Client: The target is the Pseudomonas protein PnpD, or possibly one domain of it: MALHHKLCHTLGVTFNLPHAETHTIVLPDAIAYNEDHAKAQTARISFALGVEGTVPGAALALYDLAVELGAPTALESLGVGEGDMQRAADIALQNPYWNPAPIEHDAILKLLSNALQGNRPA

The starting design is a 64-residue minibinder: ARWEERPFADILADQFEKKIKKKLKKWGKKLGKGSGKRELQRLIKKLRSIERLFEVLEEVLAIL

Computed backbone of the complex, before any changes:
């Protein structure tokens, strides 16, 4: 299991967050993190969304879909804050796991901070 | 871990399905009008895209 599942598991277990909302919120940022290292997989997501070869890409399209449907986009709406993201990053990185892109603490914390605030993935 | 992947995909699908069902129900009340029919057709096309998305996610999400 790679980044998306590892982060969602860490967040859900550590802060007792609802599973569906947590997965929905984290997914666009996890896709953005891995996009350059998993192009075949993200291209399949883009194709399913009807955005292949266009802007936005898969990560942005997933985020925009969540907004369009009125699904939650920000972890802060679930009752967590920035200090919790620092703790989640530390816990998620305690044990190595395989991921398409290199796992680095600063990058994971940036991902979690973006998911916390509900910003469009960069 | 394959059971973990299946519950996660089902969770995502449930969240989006609930939202889509609410929008379809609201628009179903407008189906006696021509504009309601075109909106429903657009929603059905989007729902098919979301269905394909969840099928793809079930296959690739474990490595993302």
């Amino acid at each position: 299991m790679a980044l998306h599942h590892k982060l969602c598991h860490t967040l859900g277990v550590t802060f007792n967050l609802p599973h569906a909302e947590t997965h929905t919120i984290v997914l666009p940022d996890a896709i953005a993190y891995n996009e350059d290292h998993a192009k075949a997989q993200t291209a399949r997501i883009s194709f399913a969304l009807g955005v292949e070869g266009t802007v936005p890409g898969a990560a942005l399209a997933l985020y925009d879909l969540a907004v369009e449907l009125g699904a939650p986009t920000a972890l802060e709406s679930l009752g967590v804050g920035e200090g919790d993201m620092q703790r989640a990053a530390d816990i998620a990185l305690q044990n190595p796991y395989w991921n398409p892109a290199p796992i680095e603490h600063d990058a994971i914390l940036k991902l979690l901070s973006n998911a916390l605030q509900g910003n469009r993935p960069a | 871990a394959r059971w973990e992947e299946r519950p996660f995909a089902d969770i995502l699908a449930d969240q989006f399905e609930k939202k889509i069902k609410k929008k379809l129900k609201k628009w179903g009340k407008k189906l006696g009008k021509g504009s309601g029919k075109r909106e429903l057709q657009r929603l059905i096309k989007k729902l098919r895209s979301i269905e394909r998305l969840f099928e793809v996610l079930e296959e690739v999400l474990a490595i993302l």

Where does it sit?

Consultant: On a mostly helical surface. The binder's first helix runs past target H5, A20, H23, T24 and L69. Its second lies along target R44, I45, L49, L62 and L65, and its tail meets the backbone near the start of the target chain. However believable they look, all the structures and binding effects here are computed, and none is measured.

Client: What does I63M do in the first round?

Consultant: Predicted affinity is about the same. Near the binder's tail, I63 rests against target Q41 and W98. Methionine, also nonpolar but unbranched, keeps only W98, and binder L64 loses touch with target I31. The starting design stays.

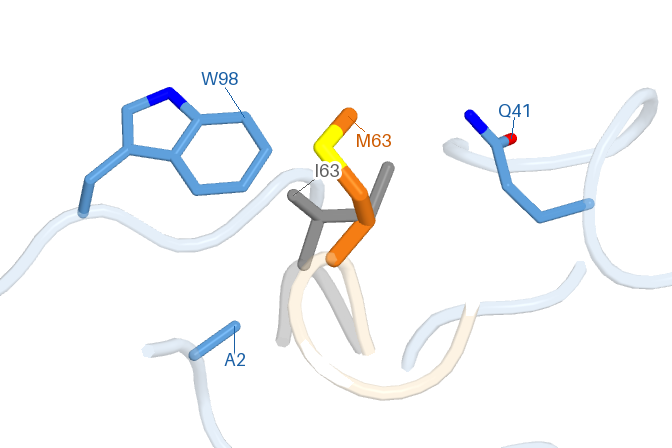
I63M near target A2, Q41 and W98, with the old side chain in gray, the new one in orange and target residues in blue. The close-ups each come from a single predicted structure, whose polar contacts are dashed; the text goes by what most predictions agree on, which may be fewer bonds.

Client: What about Q15F with K46L?

Consultant: The pair is predicted to strengthen binding. In the first helix, Q15 only grazes target A20, E21, T24, A71 and P72, whereas phenylalanine settles against them all. In the second, K46 trades a salt bridge with target E68 for leucine's contact with L65 and E68. Both edits plausibly bury more nonpolar surface, though neither can claim the gain alone. Both carry forward into the best design so far.

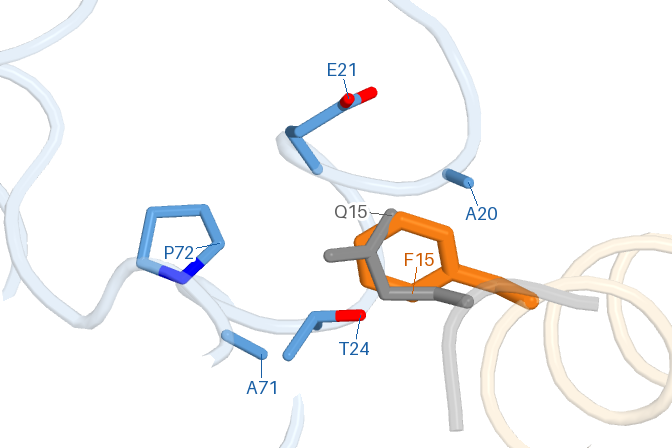
Q15F among target A20, E21, T24, A71 and P72.

Client: And W3E, F15H and F16L together?

Consultant: That design is predicted to bind worse. W3, in the binder's opening loop, lies against target C8, H9, G12, V13, H19, T22 and H23 and hydrogen bonds to H19; glutamate finds no lasting partner. The binder shifts, with its H15 leaving target A20, E21 and T24 for L69 and G70. Its L16 keeps target L69 but loses T24 and L65. With three aromatic side chains replaced at once, the cause is unclear. The edits are dropped.

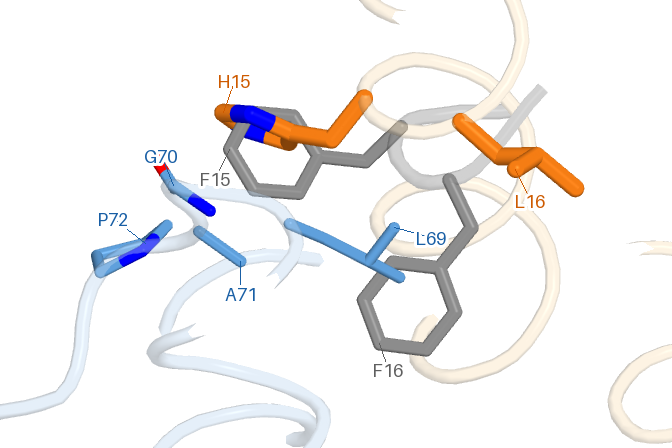
F15H and F16L near target L69, G70, A71 and P72, with the old binder laid onto the new pose.

Client: How do F8H, I11V and K23F fare?

Consultant: They leave predicted affinity essentially unchanged. All sit in the first helix. Histidine keeps F8's contacts with target H4, H5 and H23 and adds a hydrogen bond to H4. Valine still meets target H19 and A20, plus H23. Phenylalanine rests on target E68 and L69 but cannot make K23's hydrogen bond to the E68 backbone. Gains and losses may cancel, and none is kept.

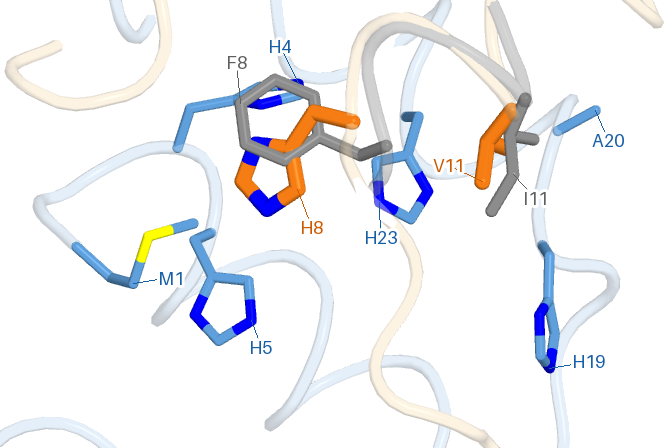
F8H and I11V near target H4, H5, H19, A20 and H23.

Client: What happens with E4Q?

Consultant: There is no appreciable change in predicted binding. E4, in the opening loop, hydrogen bonds to target H9, while the uncharged glutamine merely brushes H19. Binder W3 gains a hydrogen bond to the target's L17 backbone, which may compensate. E4 stays for now.

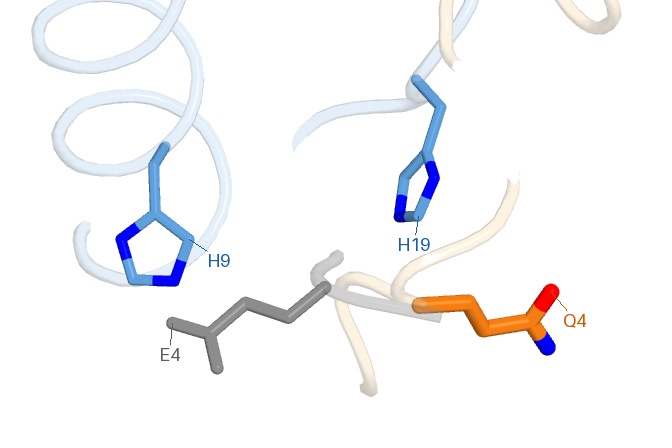
E4Q beside target H9 and H19.

Client: Suppose we combine W3E and F16L.

Consultant: Predicted affinity is lower, so both are discarded. Glutamate again loses the tryptophan's broad footprint, and leucine again reaches only target L69. Binder L12 also comes off target H23. Either edit could be responsible.

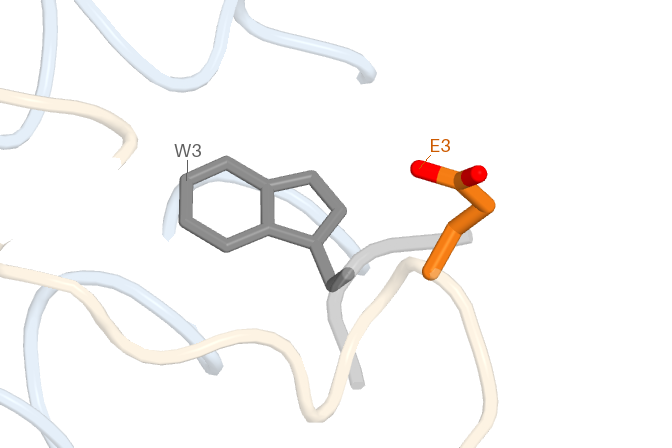
W3E, with the old binder laid onto the new pose and no target residue near enough to draw.

Client: And F16L alone?

Consultant: It is predicted to weaken binding. F16 spans target T24, L65 and L69, and the smaller leucine holds only L69, even as binder K19 gains a hydrogen bond to the target's G70 backbone. I infer that this largely nonpolar patch needs the ring's reach, so F16 stays. Since this edit is harmful by itself, the earlier combinations do not establish what losing W3 costs.

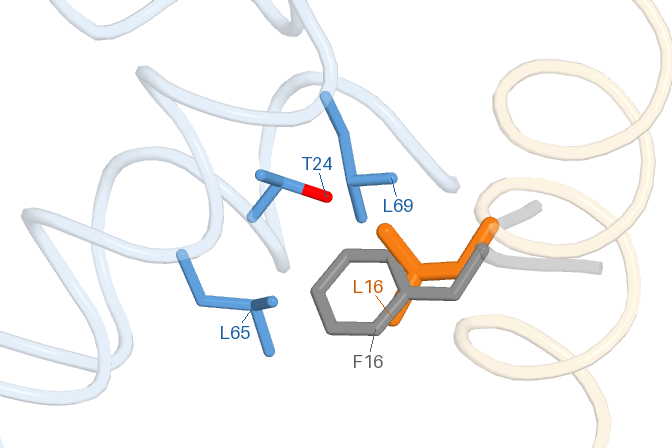
F16L facing target T24, L65 and L69.

Client: What comes of R2M with I11L?

Consultant: The design is predicted to bind about as well as the best design so far. Binder position 2 only skims target H19, whether arginine or methionine. Leucine at 11 keeps target H19 but loses A20, while binder A1 picks up H19. These small rearrangements are not adopted.

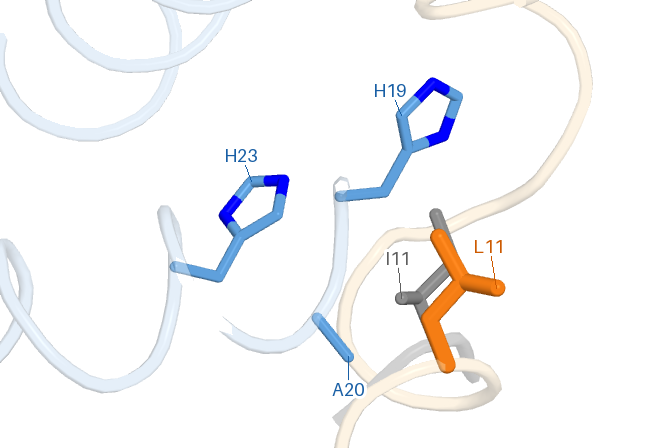
I11L near target H19, A20 and H23.

Client: How about F15H by itself?

Consultant: Predicted affinity comes out lower. Histidine keeps target A20 and E21 but lets go of T24, A71 and P72. Its smaller, more polar ring probably covers this alanine- and proline-lined patch less well. F15 remains.

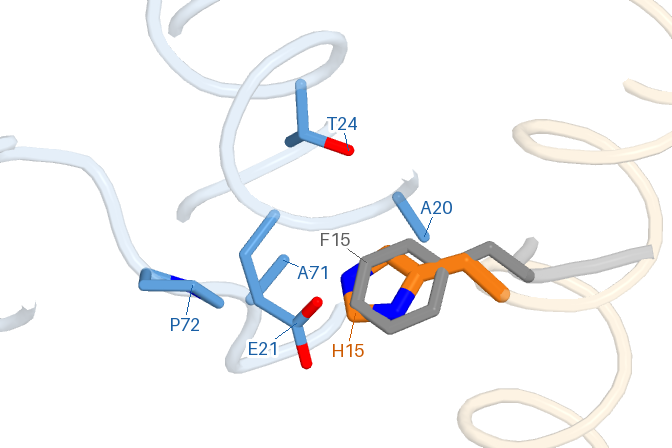
F15H among target A20, E21, T24, A71 and P72.

Client: What do R2S, F15Y and L46F give?

Consultant: Predicted binding holds level. Serine, like arginine, hardly meets target H19. Phenylalanine at 46 touches target L65 and E68 as leucine does, though binder R42 loses its salt bridge to E68. Tyrosine at 15 keeps just target A20 and E21, as histidine does, so those lost contacts cannot fully explain histidine's result. Ring size or polarity may matter more, unless the other edits mask a loss. Nothing carries forward.

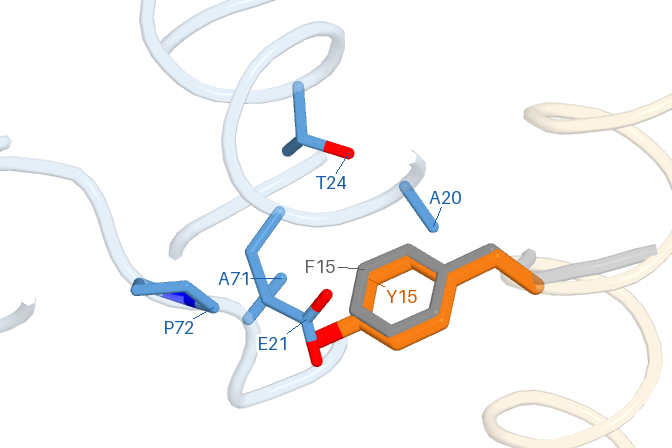
F15Y among target A20, E21, T24, A71 and P72.

Client: And L57M?

Consultant: Predicted affinity is much higher. In the best design so far, L57 in the second helix has no stable partner, whereas methionine reaches target L27. Its longer, flexible side chain plausibly fills a nonpolar gap that branched leucine cannot. Other contacts adjust too: binder I63 leaves target W98, meets A38 and makes a backbone hydrogen bond with N34, so better seating of the helix end may contribute. M57 is kept.

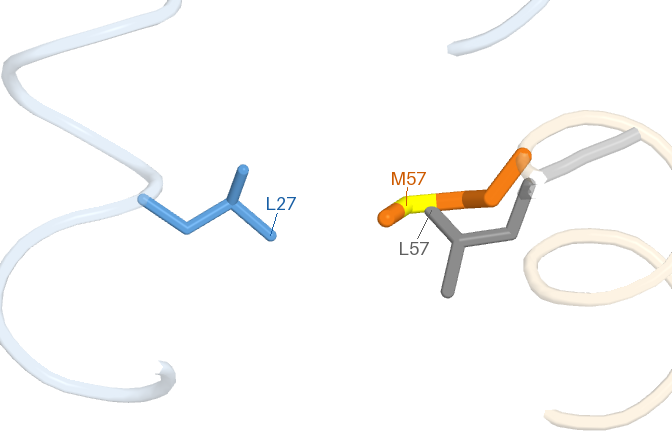
L57M next to target L27.

Client: What about L12K, F16L and L64F?

Consultant: Together they are predicted to weaken binding greatly. L12 in the first helix lies on target H23 and T24, while lysine only grazes T24, L27 and L62, bringing a charge toward nonpolar residues. Leucine at 16 again loses target T24 and L65. At the tail, phenylalanine extends L64's contact with target I31 to N34, A38, Q41, T42 and I45, yet that does not rescue the design. F16L probably contributes, but the other two are not separated. All are dropped.

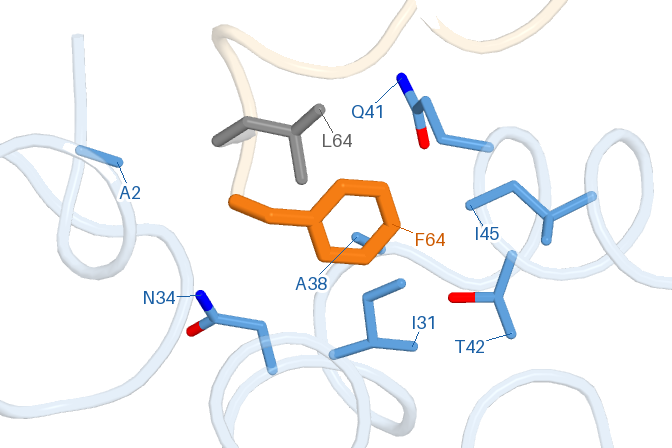
L64F near target I31, N34, A38, Q41, T42 and I45.

Client: How does a round with E4Q, A9I and F15Y turn out?

Consultant: This design is predicted to bind better and becomes the best design so far. Q4 still touches target H9, without glutamate's hydrogen bond. Binder position 9 has no persistent target contact before or after. Y15 keeps target A20, E21 and A71 but loses P72. These contacts do not explain the gain, and no single edit can be credited.

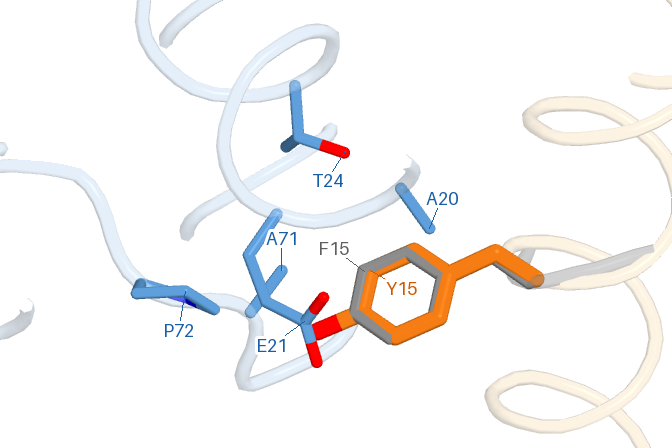
F15Y beside target A20, E21, T24, A71 and P72.

Client: What is the effect of R42M with L61I?

Consultant: Predicted affinity hardly moves. In the second helix, methionine forfeits R42's salt bridge with target E68, and neither residue at 61 holds a target contact here. The bridge appears dispensable, perhaps because water competes for such charges, or because binder K19 regains its hydrogen bond to the target's G70 backbone. Neither edit is retained.

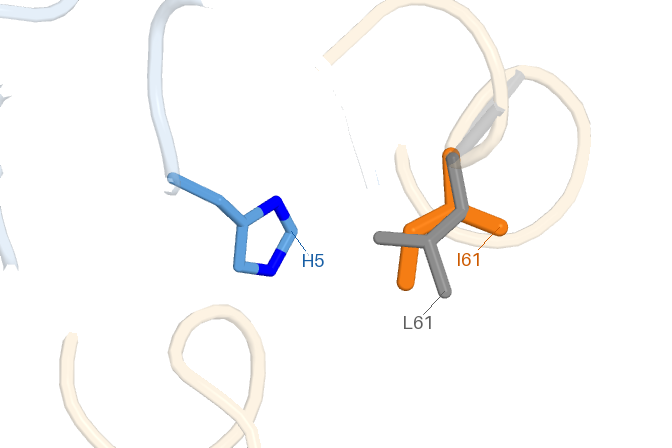
L61I near target H5.

Client: And F8D with Y15F?

Consultant: The predicted strength of binding is similar. Aspartate loses F8's contact with target H4 but hydrogen bonds to H5 and H23, so these histidines seem to accept polar partners as well as a ring. F15 picks up target T24 and P72 and gives up A71. F8 and Y15 stay.

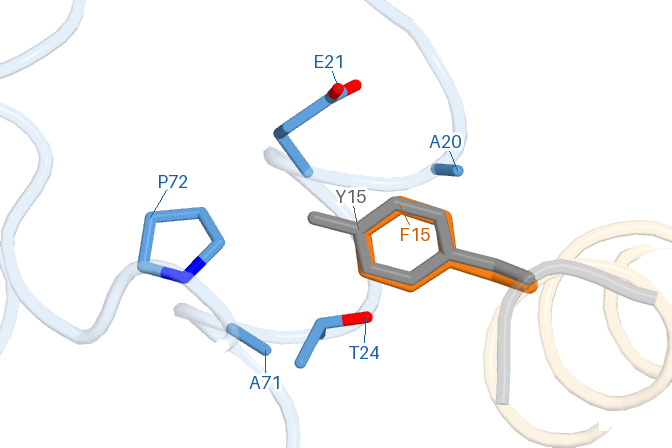
Y15F among target A20, E21, T24, A71 and P72.

Client: What do E5M and I11L do?

Consultant: They are predicted to make binding far worse. E5 in the opening loop has no regular partner, but methionine lodges against target H4, H5 and L27. Binder position 11 moves from target H19 and A20 to A20, E21, T24 and P72, and binder W3 loses target H9, G12 and V13. The new nonpolar contact may pull this end of the binder out of place. Both edits are rejected.

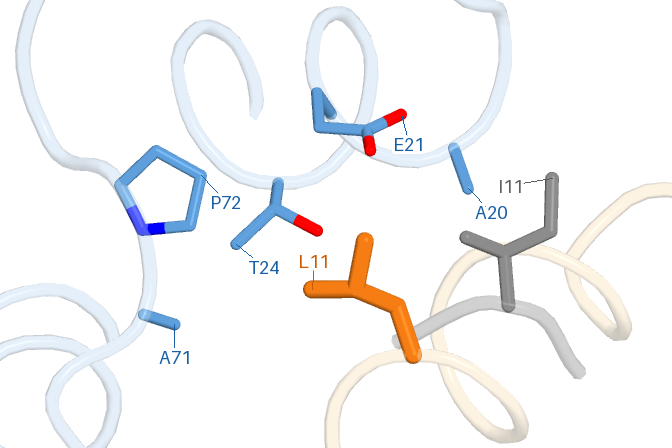
I11L near target A20, E21, T24 and P72, with the old binder laid onto the new pose.

Client: And I11L alone?

Consultant: Predicted affinity is effectively the same, and I11 stays. Leucine meets target H19 and A20 just as isoleucine does. That points to E5M, alone or in combination with I11L, as the source of the previous round's loss.

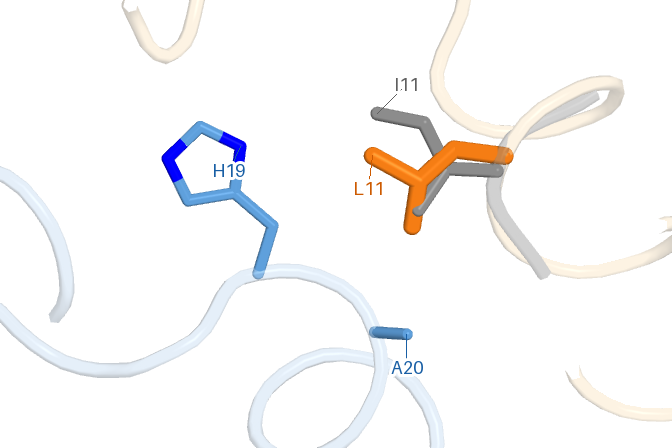
I11L beside target H19 and A20.

Client: Which design is best overall?

Consultant: The one carrying E4Q, A9I, Q15Y, K46L and L57M. It is predicted to bind far better than the start, and its modelled interface is confident. Its sequence is: ARWQERPFIDILADYFEKKIKKKLKKWGKKLGKGSGKRELQRLIKLLRSIERLFEVMEEVLAIL

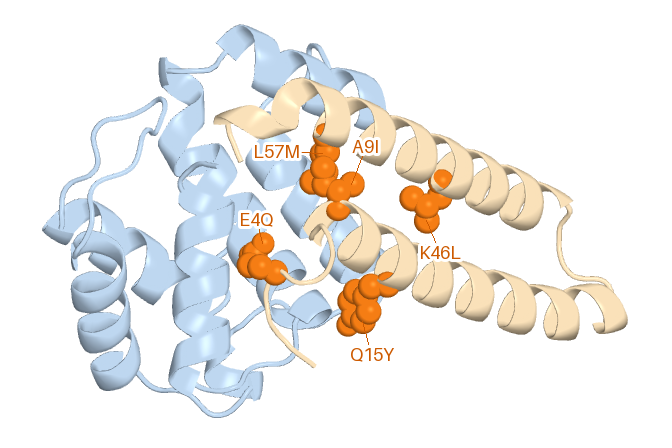
The whole final complex, with the target in pale blue, the binder in pale orange and side chains that differ from the start as orange spheres.

Client: So what does this target want from a binder?

Consultant: The predictions favor nonpolar side chains with enough reach. The clearest cases are methionine at binder 57 against target L27, phenylalanine at 16 across target T24, L65 and L69, and phenylalanine or tyrosine at 15 by target A20 and E21. Binder W3, L12, L46 and L53 add further packing, and the tail hydrogen bonds to the target backbone, though their separate worth is untested.

There seems to be latitude at binder 11 for similar aliphatic residues, at 8 for hydrogen-bonding partners to the target's histidines, and in the salt bridges to target E68. The predictions argue against leucine at 16 and histidine at 15 and, less directly, against lysine at 12 and methionine at 5. An added contact appears useful only when the rest of the interface stays well seated.